Substitutions in a minibinder against an Alphaproteobacteria thioesterase

The target is a thioesterase from Alphaproteobacteria.

Target sequence: MSNRPEPNPKHFYPYMLTMTTRWNDQDIYGHMNNMVYGEMFDTVVNRLLIEHGILDFTTSTHIGLVVASQYQFFEGANYPEELDVGVGIHHLGRTSVGYSFALFRPGKDLAAAQGSYTHVFVERQTHKPTALWPELRQLMREHWLRDGSMPPEP

Starting binder sequence: GLTKKEKWNKIMRNFLEVELAYDLGYKAEWEAKLKAARKELRAAQASPERGSKAGKKKIERLEDKVEFIEGAVEVFEEKIADSKRGLAAL

Modelled complex:
């Protein structure tokens, strides 16, 4: 297609973790496995939710299920680099949250990899979609992607 | 070069176009799942076993499955509409 994704700048992402690379995360040619980047993104998203009490990993009656994901890879990272991994929110629907994420190599302002995925929040037992509750909506608004877009009204 | 506004619009257009393209694909995928799930539910509802304990449980499970997939399709309809409005505003 004529519309090719471009790497996002680091300042877009309001929530950021520094994560270490591991020797075993590289393929036999010394390149970080793309699947590892997905794991890092999932870690950042879940860290945000758990730290703010949105998920209770022991007894939660509501869970987020991933219904879409997409990833773009621009540049490889290598052990023993530390990567900055960020997340921001780009979509907030009736039952859904869209997360944007990226990772950055040391000293780089543009993403080495980025992507997004979409949670639908559901009741754990039935998987019935449930409307996002006020605390979750407020958290998402507070962590909106700093790309100039605005979160929806509460 | 480009003005601050023009740089911003270029970045936003690229983001929205990427998201729109992926979401259209996901909507089609989930619509196919919905068609299949509805067919499965109709078959269970037409089964001679539909009134048995096992048959009723199967129907309940399939109704829940259909409801989830309908919710997923709705999500992509929301996202697509948002992206199109954002693009039209640029």
């Amino acid at each position: 297609m004529s519309n090719r994704p471009e790497p996002n700048p680091k300042h877009f992402y309001p929530y950021m973790l520094t994560m270490t690379t591991r020797w075993n995360d590289q393929d036999i040619y010394g390149h970080m496995n793309n699947m590892v980047y997905g794991e890092m993104f999932d870690t950042v998203v879940n860290r945000l939710l758990i730290e703010h009490g949105i998920l209770d990993f022991t007894t939660s009656t509501h869970i987020g299920l991933v219904v879409a994901s997409q990833y773009q890879f621009f540049e490889g990272a290598n052990y023993p680099e530390e990567l900055d991994v960020g997340v921001g929110i780009h979509h907030l629907g009736r039952t859904s949250v869209g997360y944007s994420f990226a990772l950055f190599r040391p000293g780089k302002d543009l993403a080495a990899a980025q992507g997004s995925y979409t949670h639908v929040f559901v009741e754990r037992q039935t998987h019935k979609p449930t409307a996002l509750w006020p605390e979750l909506r407020q958290l998402m608004r507070e962590h909106w992607l700093r790309d100039g877009s605005m979160p929806p009204e509460p | 070069g480009l003005t601050k506004k023009e740089k911003w619009n270029k970045i936003m257009r690229n983001f929205l176009e990427v998201e729109l393209a992926y979401d259209l694909g996901y909507k089609a995928e989930w619509e196919a799942k919905l068609k299949a799930a509805r067919k499965e539910l109709r078959a269970a509802q037409a089964s001679p076993e539909r009134g048995s304990k096992a048959g009723k449980k199967k129907i309940e499970r399939l109704e829940d499955k259909v409801e989830f997939i309908e919710g997923a399709v709705e999500v992509f309809e929301e996202k697509i509409a948002d992206s199109k409005r954002g693009l039209a505003a640029l």

All structures and binding outcomes here are computational predictions, and none has been measured.

The first variant makes three substitutions in the starting binder: M12->K, E74->Y and K79->Y. M12 rests on target D147, E74 forms a salt bridge with target R94, and K79 hydrogen-bonds to target H90 while lying against H91. Predicted affinity falls sharply, and the binder cannot be placed reliably. Losing the salt bridge may contribute, but the three effects cannot be separated.

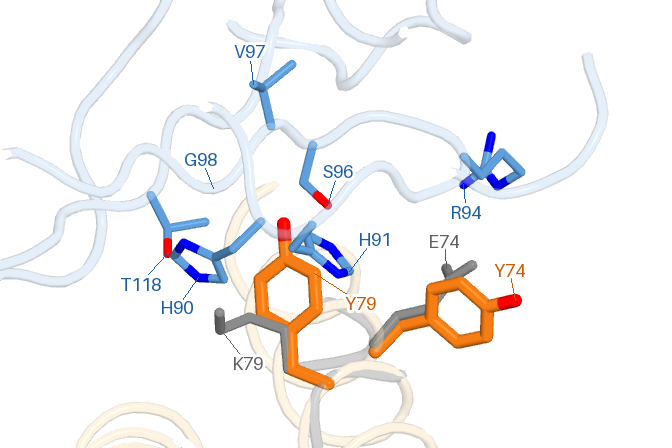
K79->Y and E74->Y are overlaid on the earlier pose near target H90, H91 and R94, with old side chains gray, new ones orange and target residues blue. These views use one predicted model apiece and draw its polar contacts as dashes; some don't hold up in repeat predictions, and the text doesn't count them.

The next variant combines Y26->D, E74->R and E78->A. Y26 lies on target A68 and S69 and hydrogen-bonds to the S69 backbone, E74 pairs with target R94, and E78 grazes the loop around that arginine. Predicted binding is greatly reduced from the start, with no dependable pose. Charge repulsion from target R94 and loss of the ring at binder position 26 are both plausible causes.

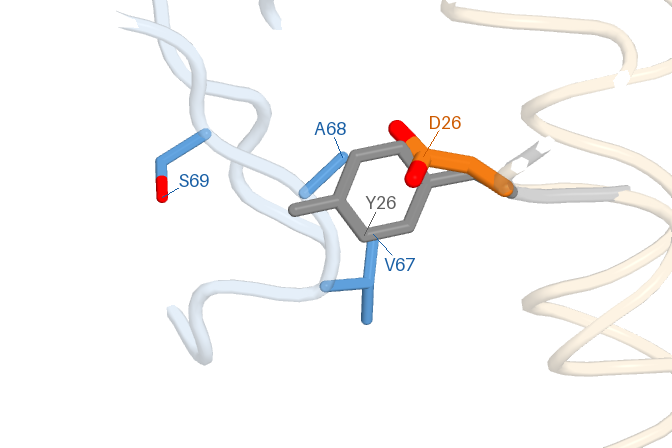
Y26->D is overlaid on the earlier pose beside target V67, A68 and S69.

Y26->W, made alone, enlarges the ring that sits on target A68 and S69. Predicted binding is essentially unchanged, so the start remains the running best. Tryptophan keeps the A68 contact and the hydrogen bond to the S69 backbone, and binder F68 picks up target V120. This strand seems to accept a larger ring without rewarding it.

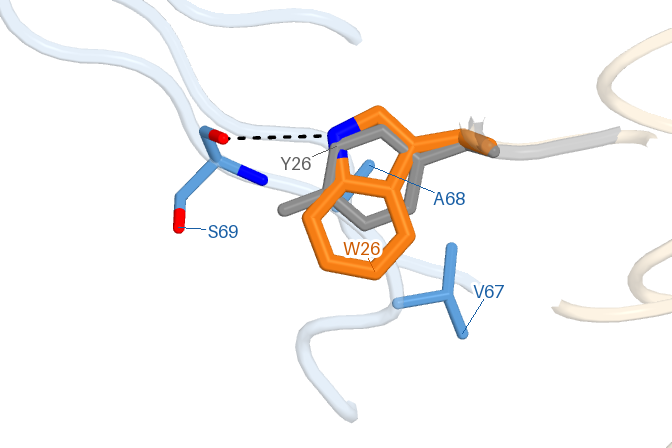
Y26->W is shown with target V67, A68 and S69.

E19->A and F76->W change one residue on each binder helix. E19, on the first, hydrogen-bonds to target Q70, H90 and S116, while F76, on the second, covers target V67 and A68. The variant scores far below the running best. W76 keeps the same partners, but A19 makes no lasting contact. Although binder W8 gains target P9, its helix-mates F15, Y26 and W30 each lose an interaction, suggesting that the glutamate's hydrogen bonds help seat that helix. The tryptophan may share the blame.

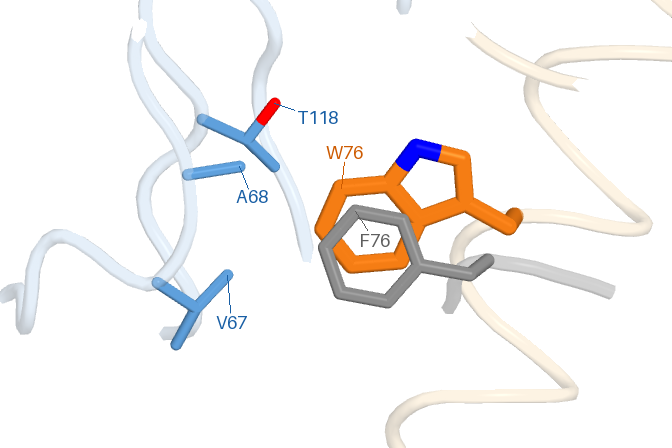
F76->W is shown with target V67, A68 and T118.

E74->R and E78->K reverse two binder charges, one paired with target R94 and the other just brushing it. The pair is predicted to diminish binding severely, and no reliable pose emerges. Two positive side chains beside an arginine probably replace attraction with repulsion.

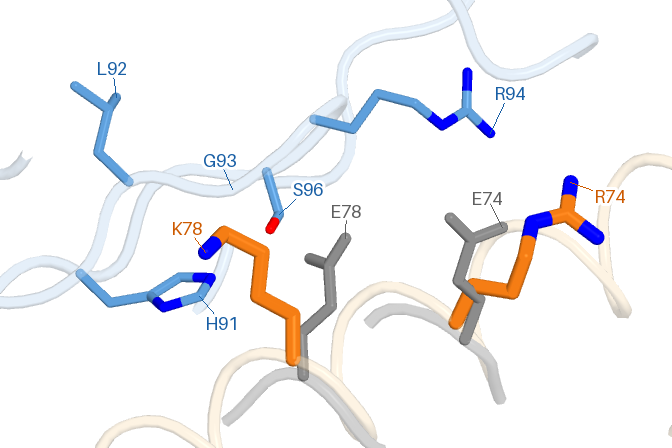
E78->K and E74->R are overlaid on the earlier pose near target H91, G93 and R94.

Y26->F removes the hydroxyl from the tyrosine that contacts target A68 and bonds to the S69 backbone. Predicted affinity rises, and this variant becomes the running best. F26 stays on A68 without the hydrogen bond, while binder N14 gains packing and a backbone hydrogen bond at target E6, and binder F68 reaches target P129. The ring appears to be the useful part, and the hydroxyl's bond may not repay the cost of taking it out of water.

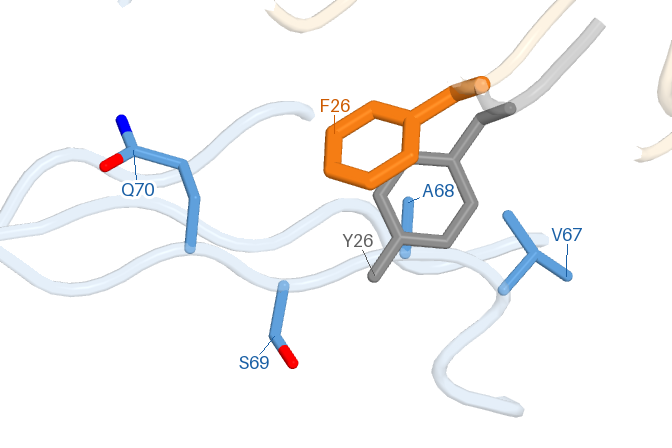
Y26->F is shown along the target strand from V67 to Q70.

With F26 carried forward, a variant adds Y22->A, F76->W and K79->Q. Y22 leans on target Q70, F76 on target V67 and A68, and K79 engages target H90 and H91. Predicted binding is reduced. W76 and Q79 both reach target T118, but A22 hardly meets Q70, and binder E19 loses its bond to H90. The lost ring at position 22 may outweigh the gains, though it is not tested alone.

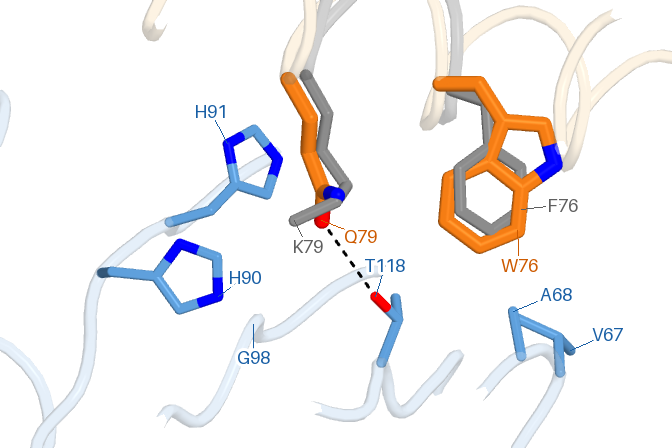
F76->W and K79->Q are shown with target V67, A68, H90, H91 and T118.

V18->Y and F26->Q replace the binder's contacts with target P5 and A68, respectively. Together they are predicted to be very harmful. Y18 spreads over target N3, R4 and P5 and bonds to Q70, and Q26 still touches A68, but binder I11 and N14 lose their hold on target F12 and E6. The bulky tyrosine may disturb the fit of the target's N-terminal segment, and glutamine may be a poor stand-in for a ring.

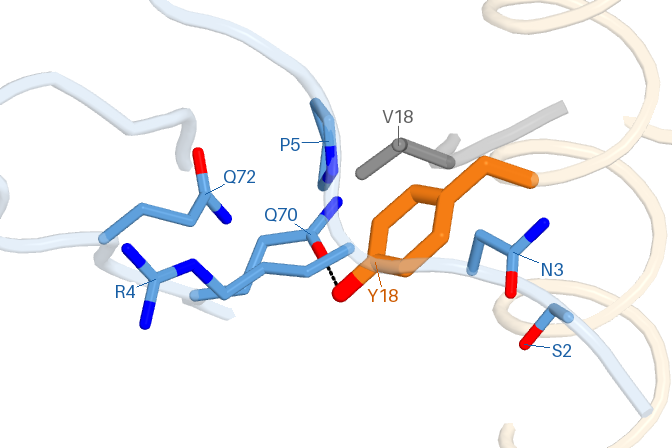
V18->Y is shown with target N3, R4, P5 and Q70.

F26->M exchanges the ring on target A68 for a flexible hydrophobic chain. Predicted affinity falls steeply. Methionine still reaches A68, and binder Y22 and E78 gain bonds to the target backbone, but binder W8, I11 and N14 lose interactions near the target's N-terminus. Hydrophobicity alone seems insufficient, and a rigid, flat ring may help set the lie of the whole first helix.

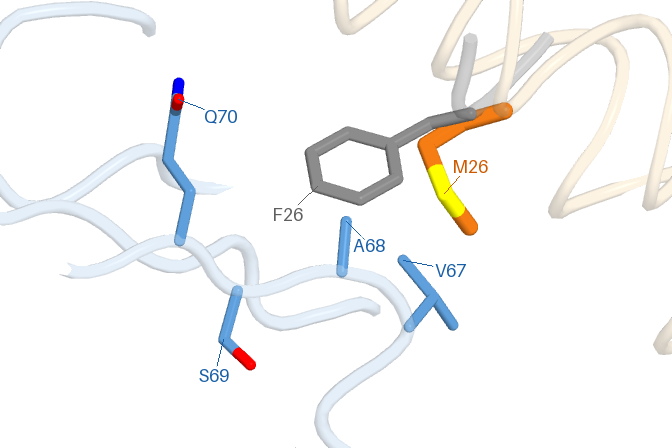
F26->M is shown beside target V67, A68, S69 and Q70.

W8->K, E78->N and K79->T come together. In the running best, W8 contacts target H11, F12 and R146 through G148, with a hydrogen bond to the D147 backbone. E78 skims the target's R94 loop, and K79 bonds to target H90 and rests on H91. Predicted binding is improved, and all three substitutions pass into the running best. K8 and N78 make little or no contact, while T79 stays on H91. Binder I11, F26 and F76 gain target P9, Q70 and T118, respectively, so shedding bulk may let the helices settle more closely.

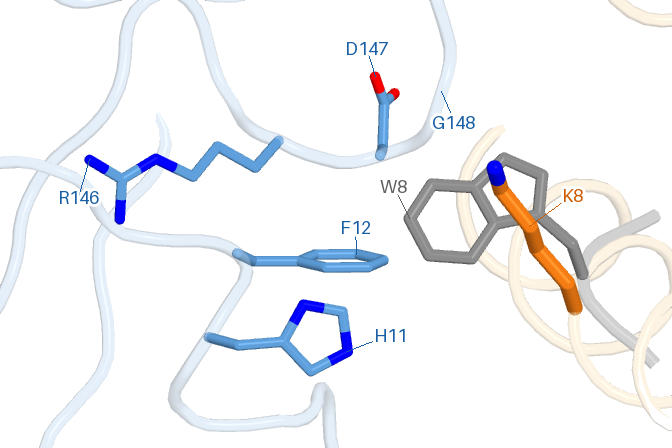
W8->K is shown with target H11, F12, R146, D147 and G148.

T79->K restores the lysine alone, where threonine rests on target H91. This variant scores far below the running best. Lysine regains its hydrogen bond to target H90, while binder I11 loses target P9. The reversal isolates T79 as important and makes it a likely source of the preceding gain. A long, charged side chain may cost more to fit beside the histidines than its hydrogen bond returns.

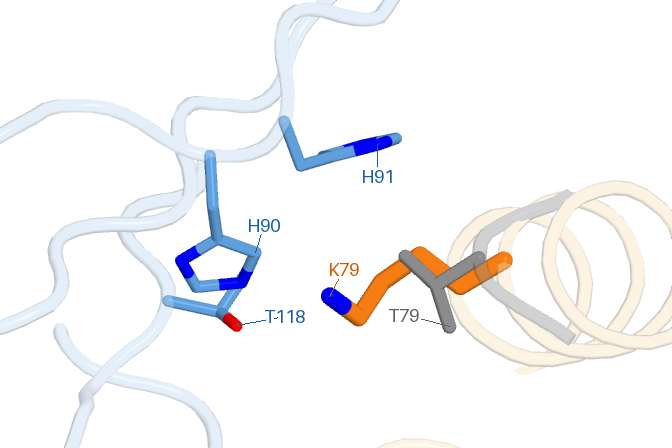
T79->K is shown with target H90, H91 and T118.

F68->E puts a carboxylate in place of the binder ring that lies on target L65, V67 and P129. The substitution is predicted to diminish binding drastically, leaving no trustworthy pose. These target side chains are nonpolar, so the likely penalty is both lost packing and a buried charge with no partner.

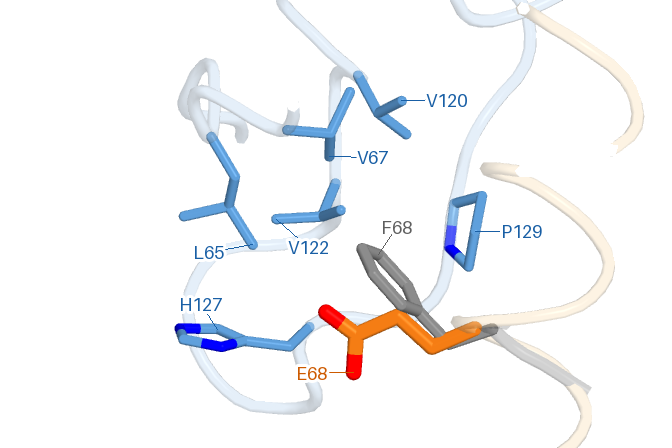
F68->E is overlaid on the earlier pose among target L65, V67, V120, V122 and P129.

V18->T makes the binder's contact with target P5 more polar, while T79->I makes its contact with target H91 larger and nonpolar. Predicted binding is strongly reduced. I79 remains on H91, but T18 nearly leaves P5. Binder N14 and E19 lose hydrogen bonds to target R4 and H90, and binder F68 comes off target V67. Either a need for nonpolar contact at the proline or crowding near the histidines could explain this.

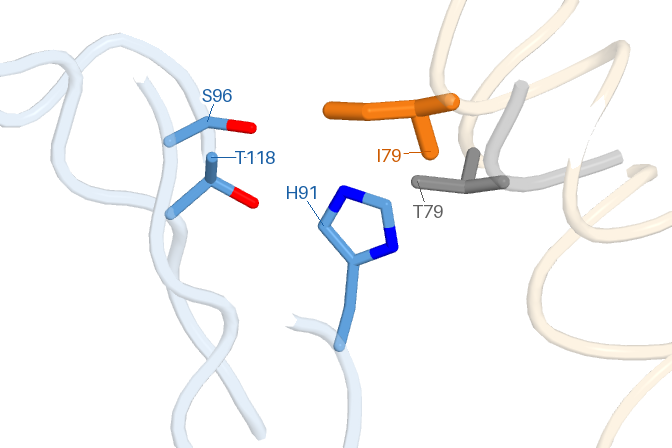
T79->I is shown with target H91, S96 and T118.

Another variant carries F15->A, Y22->E and D82->S. F15 nestles against target H90, S100 and L145, Y22 lies on target Q70, and D82 hydrogen-bonds to target H91. Predicted affinity falls a long way, and the binder's placement becomes uncertain. Stripping two rings from the first helix probably removes much of its contact surface, although the lost aspartate could also matter.

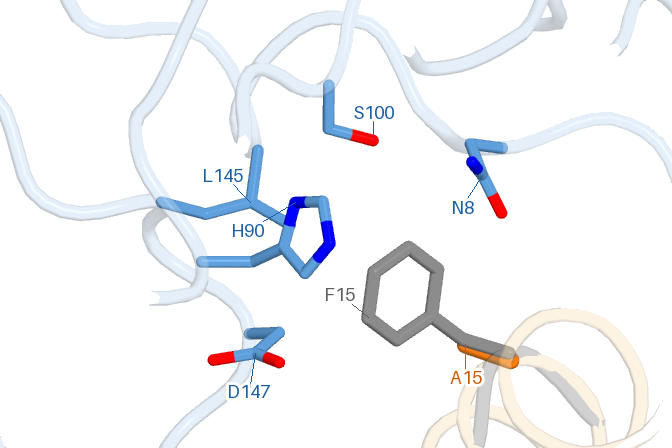
F15->A is overlaid on the earlier pose near target H90, S100 and L145.

W30->Y alters the binder residue that both covers target V67 and hydrogen-bonds to its backbone. It is predicted to be highly harmful. Tyrosine scarcely reaches V67 and the binder shifts, with F68 trading target L65 for V120 and F76 losing target T118. The indole apparently supplies a broad surface and a hydrogen-bond donor in a geometry that tyrosine cannot copy.

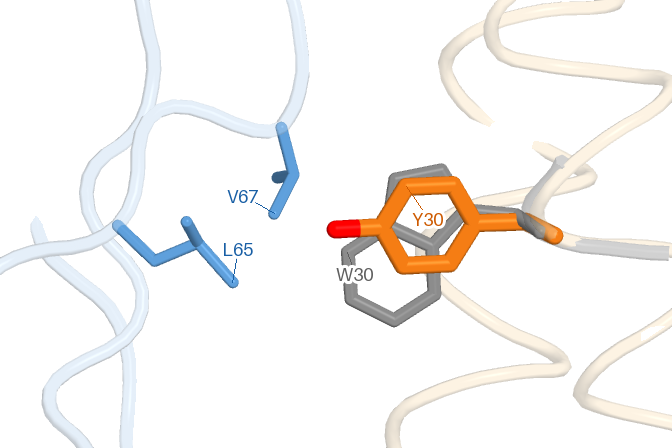
W30->Y is shown near target L65 and V67, with the old binder overlaid on the new pose.

K8->W and Y22->W introduce two tryptophans, where K8 only brushes target G148 and Y22 rests on target Q70. The variant scores below the running best. W8 contacts target H11 and F12, and W22 extends across target Q70, Q72, G115 and S116, but binder E19 loses its bond to Q70. The larger ring at position 22 may intrude on the glutamate's partners, though W8 could contribute too.

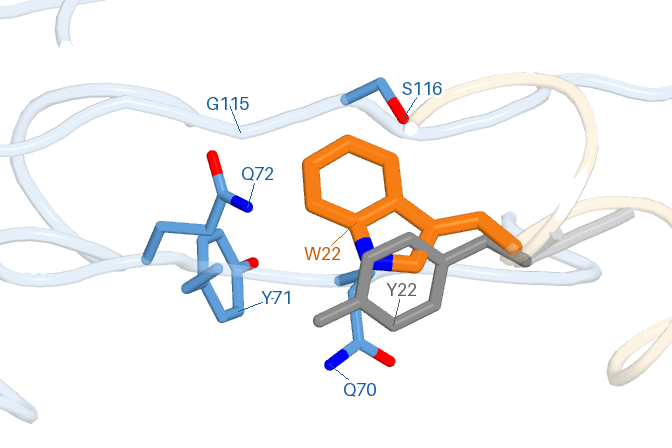
Y22->W is shown with target Q70, Q72, G115 and S116.

I11->A trims the side chain touching target P9 and F12, and F68->Y adds a hydroxyl to the ring on target L65, V67 and P129. Predicted binding is much reduced, with no credible pose to inspect. The hydroxyl may be unwelcome in the nonpolar patch, or alanine may be too short to hold the target's N-terminal segment.

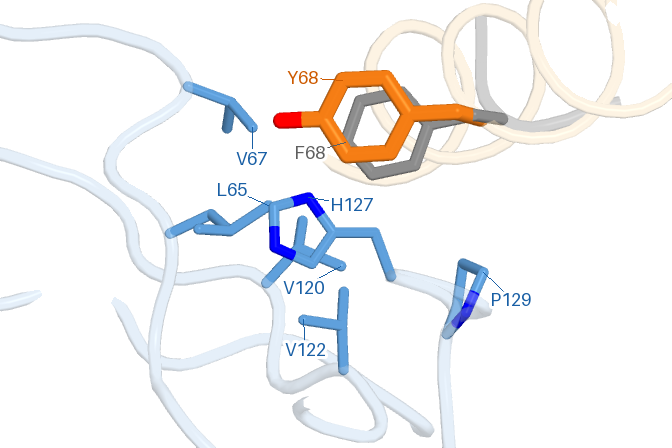
F68->Y is overlaid on the earlier pose among target L65, V67, V122 and P129.

V75->A shortens a residue resting on target S96, and N78->E restores glutamate where asparagine has no stable contact. The pair is predicted to boost binding, and both are kept. A75 touches the target only lightly, while E78 lies on target G93 and hydrogen-bonds to the R94 backbone. Binder F68 exchanges target P129 for V120 and V122, binder E67 gains target K128, and binder F26 loses target S69. Since E78 only skims this loop in the starting design, the smaller residues now at 75 and 79 may let it approach, but neither new substitution is tested alone.

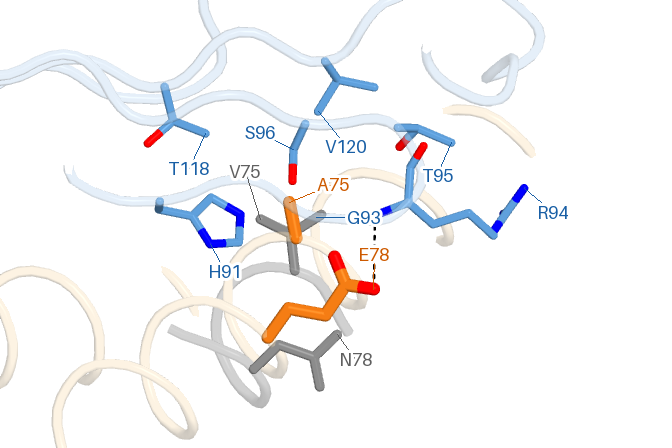
V75->A and N78->E are shown with target H91, G93, R94, S96 and T118.

This last variant is the overall best, with predicted binding far above the start. Its net substitutions are W8->K, Y26->F, V75->A and K79->T, and its modelled interface is a confident one.

Final binder sequence: GLTKKEKKNKIMRNFLEVELAYDLGFKAEWEAKLKAARKELRAAQASPERGSKAGKKKIERLEDKVEFIEGAVEAFEETIADSKRGLAAL

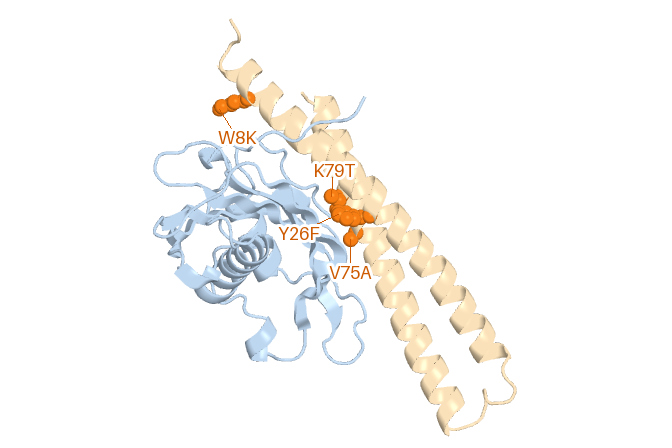
The final complex is shown with the target pale blue, the binder pale orange and the side chains that differ from the start as orange spheres.

The predictions favor a binder that covers the target strand from L65 to Q70 with aromatic side chains. Single substitutions give the clearest evidence. Binder position 26 prefers phenylalanine to tyrosine or tryptophan and does poorly with methionine, position 30 prefers tryptophan to tyrosine at target V67, and position 68 prefers phenylalanine to a charged glutamate in the patch of target L65, V67, V120 and V122. Binder Y22 and F76 complete this surface, and no variant enlarging either to tryptophan scores above its running best.

Near target H90, H91 and the R94 loop, the predictions favor small and acidic binder residues: threonine over lysine at 79, alanine at 75 together with glutamate at 78, E74 for the salt bridge to R94, and D82 for a hydrogen bond to H91. On the first helix, they favor keeping E19 bonded to target Q70 and S116, with nonpolar I11, F15 and V18 against target F12, H90 and P5. Apart from position 79, these preferences rest on combined substitutions and are less certain. The things to avoid are positive charge facing target R94, polar groups in the patch around target V67, and bulk added merely for more contacts, which often comes with lost interactions elsewhere.